Nanobody Design Against Precorrin-2 Dehydrogenase

The target was a precorrin-2 dehydrogenase, an enzyme of tetrapyrrole biosynthesis, from the Terrabacteria group.

Target sequence: MSYYPVMLDLRGRPVLFVGGGWETEAKVRGLLEAGARVTLLSPREHPGLEALALEGSLTWLRRGYRRGDLAGFALVFSHPPDRSLNAPVAEEARERGVWLNAVDDPARCDFILPAAHRQGDLVVAVSTGGAAPALGVRIRQRLAREYGPEYAEYLRLLRSFRPLVLRAYPHDFEARRAAWYRMVDSPALERVALGEVEAAREVLLRALRQQHPPHPPQPPQECPQGCPQEQEQSTLAAAPAPAAAAAAASEATP

Starting nanobody: QVQLQESGGGVVGPGGSLRLACAFSGRTDILYAVAWFRQTPGEERDFVAAITLSSGFTSYGDFVEGRFTITRDNAKNTVNLQMNFLKPEDTADYYCAAVDGGDEALEFEYWGQGTQVTVSS

The site on the target included Trp22 and the helix after it, a loop beginning at Arg44, a strand carrying Ala116 and Arg118, and a helix bearing Val137, Arg140 and Gln141. Residues are numbered sequentially along each chain, without an antibody scheme. All structures and binding effects described here were predicted by computation, not measured. Each mutant was compared with the parent sequence, meaning the best design up to that point.

1. The first mutant combined Phe57 to Lys in CDR2 with Asp100 to Pro and Leu106 to Phe in CDR3. Phe57 had lain against the target's Trp22 and Arg44 loops, Asp100 had formed a salt bridge with target Arg140, and Leu106 had touched target Trp22, Glu23, Ala26 and Lys27. The mutant was predicted to bind far worse and was dropped. It could not be placed reliably on the target. Disturbing nonpolar packing and a charge pair together may explain this, but no single change could be blamed.

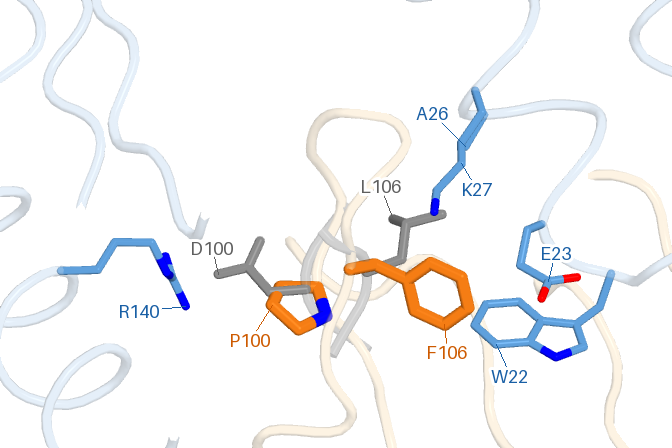
Leu106 to Phe and Asp100 to Pro are laid onto the parent's pose, with old side chains gray, new ones orange, and target Trp22, Glu23, Ala26, Lys27 and Arg140 blue. These views use one predicted model apiece and draw its polar contacts as dashes; only those that persist from model to model count as bonds in the text.

2. Ser59 to Asp altered a CDR2 residue that had rested against target Trp22. The change was expected to help, and it entered the parent sequence. Asp59 kept that contact and added a salt bridge to target Arg44. Placing a carboxylate beside this positive side chain probably supplied the gain.

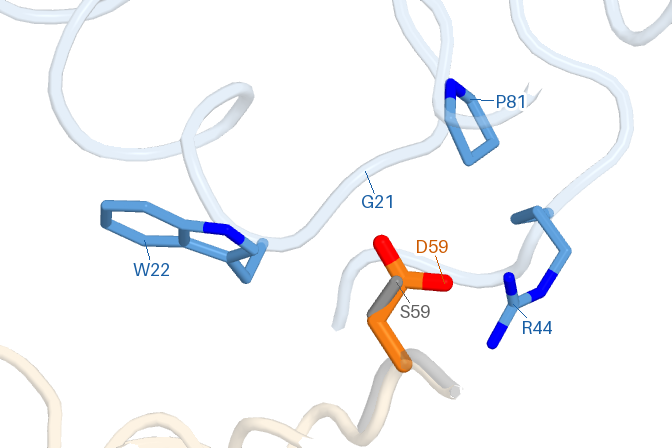
Ser59 to Asp is shown with target Gly21, Trp22, Arg44 and Pro81.

3. In CDR3, Glu104 to Leu replaced the salt-bridge partner of target Arg118. This mutant was predicted to bind better and became the parent sequence. Leu104 settled against target Ala116. An exposed salt bridge may scarcely repay the cost of stripping water from its charges, so an uncharged residue may simply have suited this spot better.

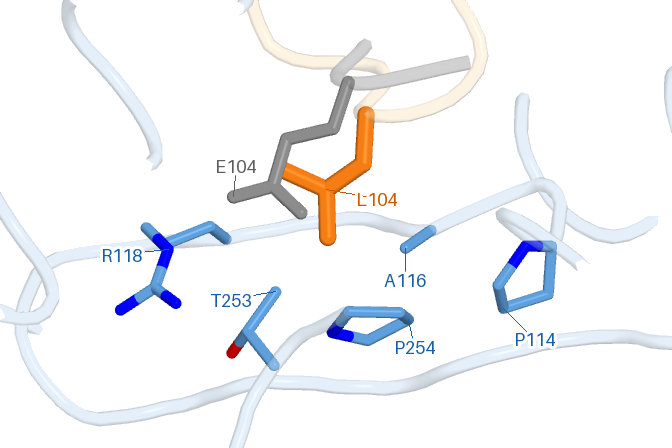
Glu104 to Leu appears near target Pro114, Ala116 and Arg118.

4. Thr52 to Phe changed a CDR2 residue that had only grazed target Trp22 and Glu25. Predicted binding was far worse, so Thr52 stayed. No dependable bound arrangement emerged. Possibly the space beside Trp22 was too small for a phenyl ring, since light contact need not mean spare room.

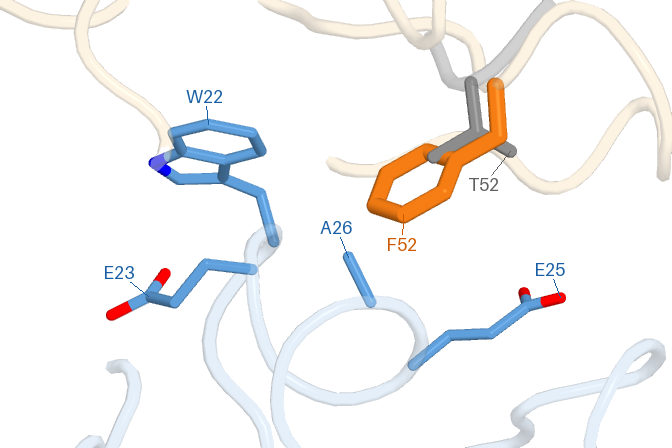
Thr52 to Phe is drawn with target Trp22, Glu23, Glu25 and Ala26.

5. Thr52 to Val, Asp100 to Glu and Phe108 to Trp came together. Thr52 had grazed target Trp22 and Glu25, Asp100 had leaned on and paired with target Arg140, and Phe108 in CDR3 had touched target Trp22. The set was expected to help, and all three were carried forward. Val52 remained in light contact, Glu100 kept the salt bridge, and Trp108 stayed against Trp22. Binder Asp59 gained a hydrogen bond to the Trp22 backbone, while binder Ala33 and Val99 lost contact with that residue. The fit around Trp22 may have improved, though no individual change could take the credit.

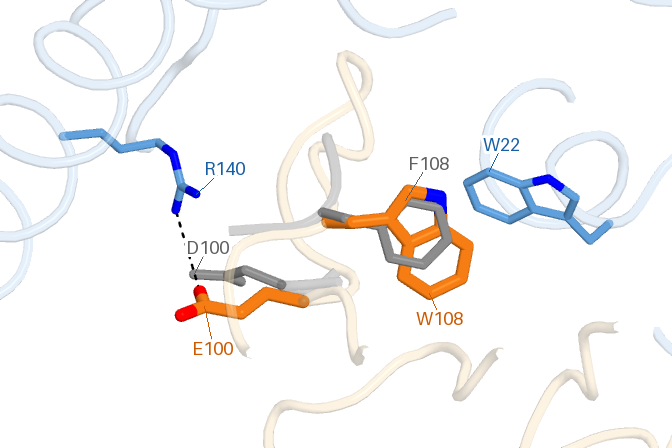
Phe108 to Trp and Asp100 to Glu are shown with target Trp22 and Arg140.

6. Glu107 to Gln neutralized a CDR3 residue that had touched and hydrogen-bonded to target Thr253. Predicted binding was about the same, and the parent sequence stood. Gln107 only brushed target Pro133 and Val137. Thr253 lay in a probably flexible tail, where a hydrogen bond may have been worth little.

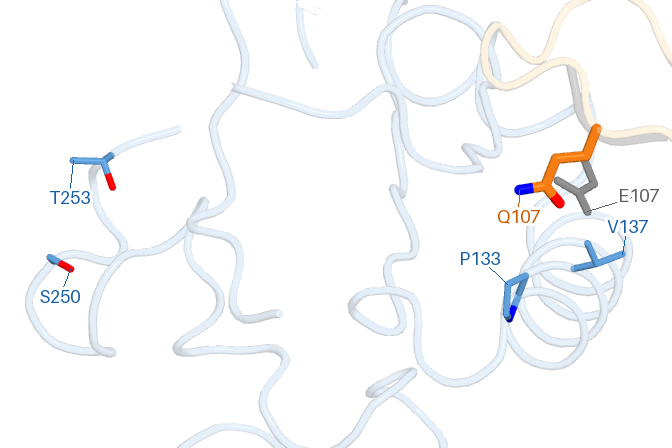
Glu107 to Gln appears with target Pro133, Val137, Ser250 and Thr253.

7. Glu109 to Gln changed a CDR3 residue that had contacted target Val137, formed a salt bridge with Arg140 and hydrogen-bonded to Gln141. It was expected neither to help nor to hurt, and was not kept. Gln109 retained only the Val137 contact. Binder Glu100 and Asp103 also paired with Arg140, perhaps making this charge dispensable.

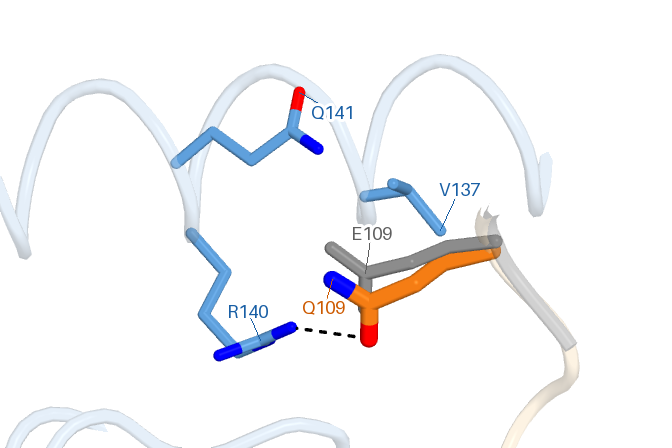
Glu109 to Gln is drawn beside target Val137, Arg140 and Gln141.

8. Phe57 to Val, Thr58 to Pro and Asp59 to Thr rewrote a stretch of CDR2. Phe57 had spanned the target's Trp22 and Arg44 loops, the Thr58 backbone had hydrogen-bonded to Arg44, and Asp59 had engaged both Trp22 and Arg44. Together they were expected to hurt greatly, and none was retained. Val57 reached only target Pro47, while Pro58 and Thr59 made glancing contacts. The combined loss of aromatic packing, hydrogen bonds and the salt bridge was the likely cause.

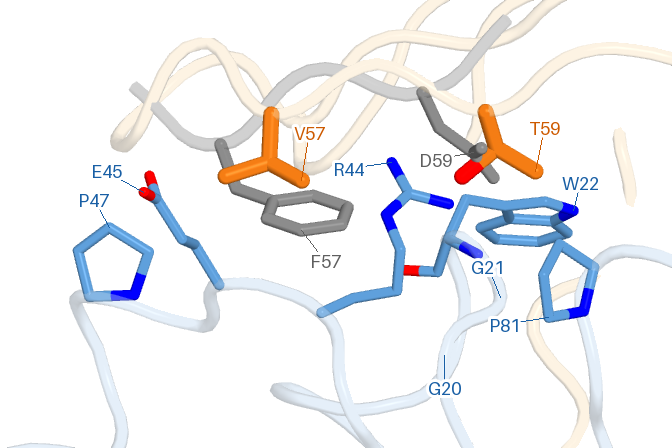
Phe57 to Val and Asp59 to Thr appear with target residues including Trp22, Arg44 and Pro47.

9. The next mutant carried Val52 to Asn, Phe57 to Tyr and Tyr110 to Gly. Val52 had lightly touched target Trp22 and Glu25, Phe57 had covered the Trp22 and Arg44 loops, and Tyr110 in CDR3 had brushed target Gln141. It was predicted to bind far worse and was set aside. Its placement was too uncertain for contacts to explain the result. Added polar groups near Trp22, or a looser CDR3 backbone, could have contributed.

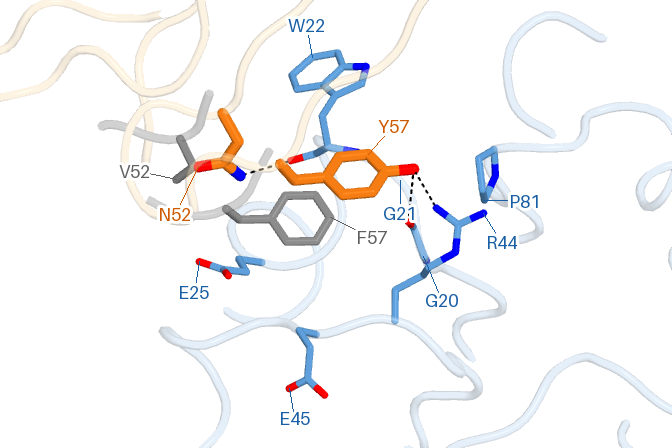
Phe57 to Tyr and Val52 to Asn are shown with target residues including Trp22, Glu25 and Arg44.

10. Glu109 to Asp shortened the side chain that had met target Val137, Arg140 and Gln141. No real difference in binding was predicted, so Glu109 remained. Asp109 kept only the Arg140 salt bridge. Taken with the glutamine mutant, this suggested that no one contact at this position was essential.

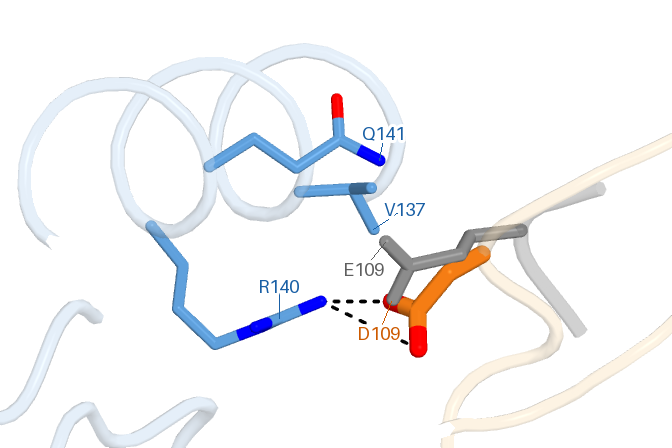
Glu109 to Asp appears beside target Val137, Arg140 and Gln141.

11. Ser55 to Asn changed a CDR2 residue that had hydrogen-bonded to target Glu25 and rested on Pro47. The mutant was predicted to bind worse, and serine was kept. Asn55 preserved the hydrogen bond, but both it and binder Phe57 lost contact with Pro47. The larger amide may have held CDR2 away from that target loop.

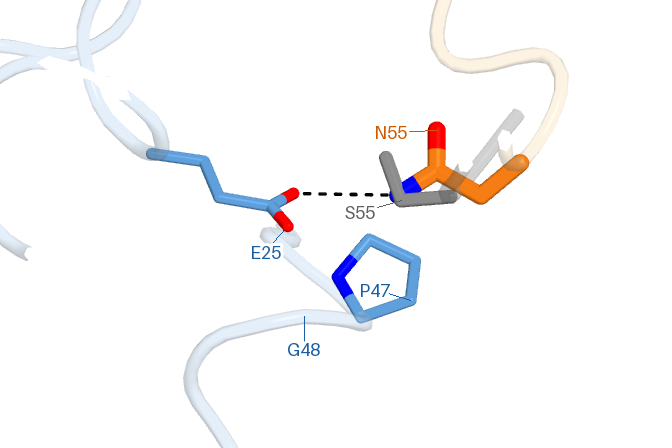
Ser55 to Asn is drawn with target Glu25, Pro47 and Gly48.

12. Leu104 to Ser replaced a side chain that by now lay against target Gly30. Binding was expected to stay about level, and the parent sequence was retained. Ser104 hydrogen-bonded to the backbone of target Pro114, which may have offset the lost nonpolar contact.

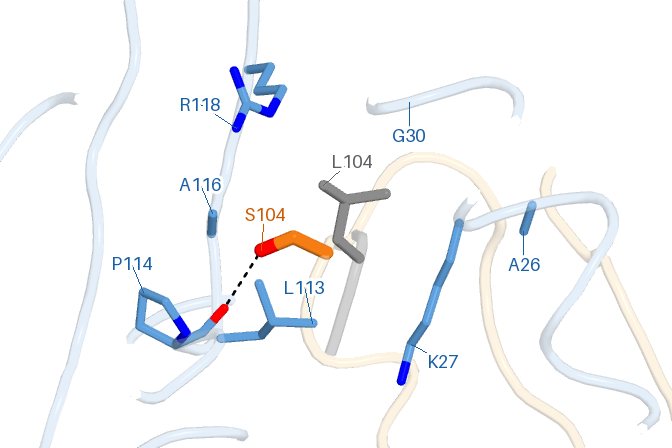
Leu104 to Ser is shown among target residues including Gly30, Pro114 and Arg118.

13. Leu104 to Ile moved the branch point of the same side chain beside target Gly30. This mutant was predicted to bind about as well as the parent sequence and was not adopted. Ile104 lay against target Pro114 and Ala116, apparently trading one small nonpolar patch for another.

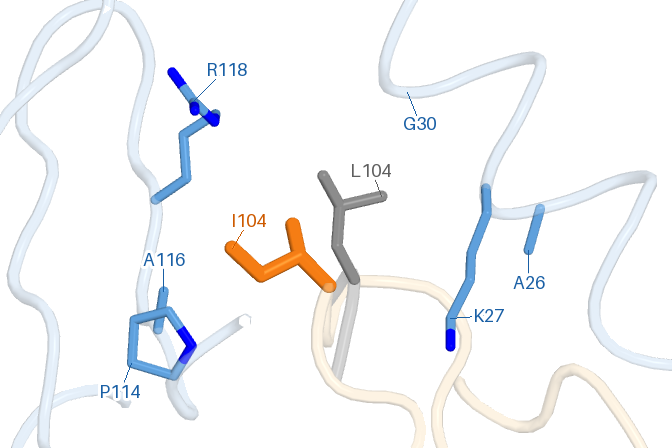
Leu104 to Ile appears among target residues including Gly30, Pro114 and Ala116.

14. Leu104 to Met put an unbranched chain in place of the leucine touching target Gly30. The expected effect was neutral, so leucine stayed. Met104 reached target Lys27, Gly30, Leu31, Phe77 and Leu113, and these wider contacts did not explain the lack of gain. With Leu, Ser, Ile and Met all comparable, the earlier benefit here probably came from removing glutamate.

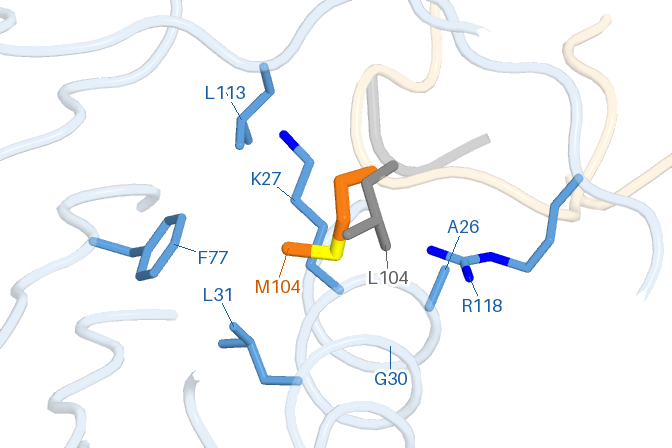
Leu104 to Met is drawn with target residues including Lys27, Gly30, Leu31, Phe77 and Leu113.

15. Asp59 to Glu, Asp103 to Tyr and Leu106 to Ile were combined. On the target, Asp59 had engaged Gly21, Trp22 and Arg44, Asp103 had bonded to the Ala116 backbone and paired with Arg140, and Leu106 had touched Trp22 and the following helix. Predicted binding hardly moved, and the parent sequence stood. Glu59 lost the Arg44 salt bridge but kept its hydrogen bond to the Trp22 backbone. Tyr103 met target Gly30 and hydrogen-bonded to Arg118, while Ile106 still touched target Trp22 and Lys27. New contacts may have balanced the lost salt bridges, but the effects could not be separated.

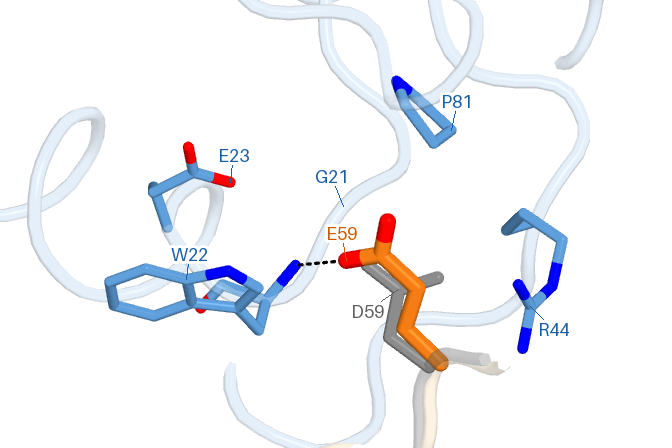
Asp59 to Glu is shown with target Gly21, Trp22, Glu23, Arg44 and Pro81.

16. Trp108 to Val exchanged the aromatic ring lying against target Trp22 for a small branched group. The mutant was predicted to bind much as before and was not carried forward. Val108 only skimmed target Val137, but binder Ala33 and Val99 regained contact with Trp22, plausibly compensating for the ring.

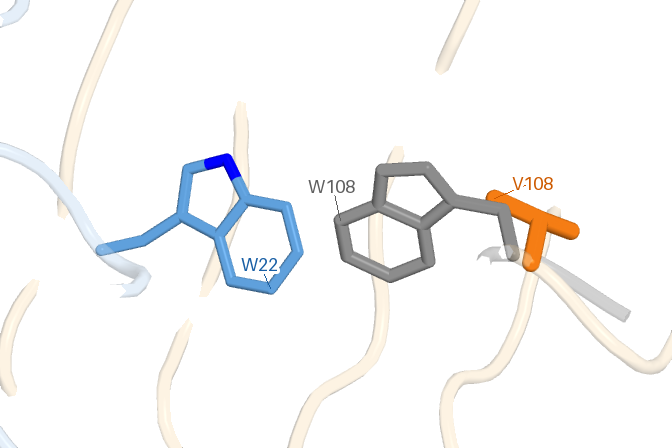
Trp108 to Val appears beside target Trp22.

The best design overall was mutant 5, which was predicted to bind far better than the starting nanobody and had a confidently modelled interface. It carried Thr52 to Val, Ser59 to Asp, Asp100 to Glu, Glu104 to Leu and Phe108 to Trp.

Final nanobody: QVQLQESGGGVVGPGGSLRLACAFSGRTDILYAVAWFRQTPGEERDFVAAIVLSSGFTDYGDFVEGRFTITRDNAKNTVNLQMNFLKPEDTADYYCAAVEGGDLALEWEYWGQGTQVTVSS

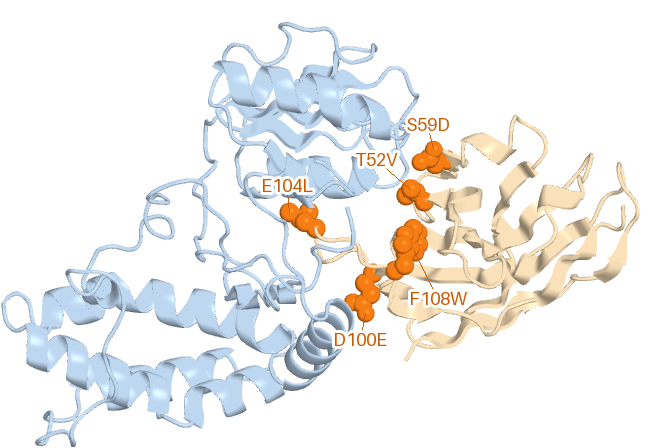
The final complex is shown with the target pale blue, the binder pale orange and the side chains that differ from the start as orange spheres.

The predictions favored a binder that surrounded target Trp22 with aromatic and aliphatic groups and offered acids to target Arg44 and Arg140. Binder Tyr32, Phe47, Ala50, Phe57, Leu106 and Trp108 provided that packing, although the first three were never varied and position 108 did not need a ring. In CDR2, the preferred pattern was a compact residue at 52, serine at 55, aspartate at 59 and probably phenylalanine at 57, which was only ever changed alongside other residues. In CDR3, acids at 100, 103 and 109 shared target Arg140, with the charge at 109 dispensable, while 104 accepted varied uncharged side chains. The predictions argued against a bulky ring at binder position 52, asparagine at 55, glutamate at 104, and combined changes that removed Phe57.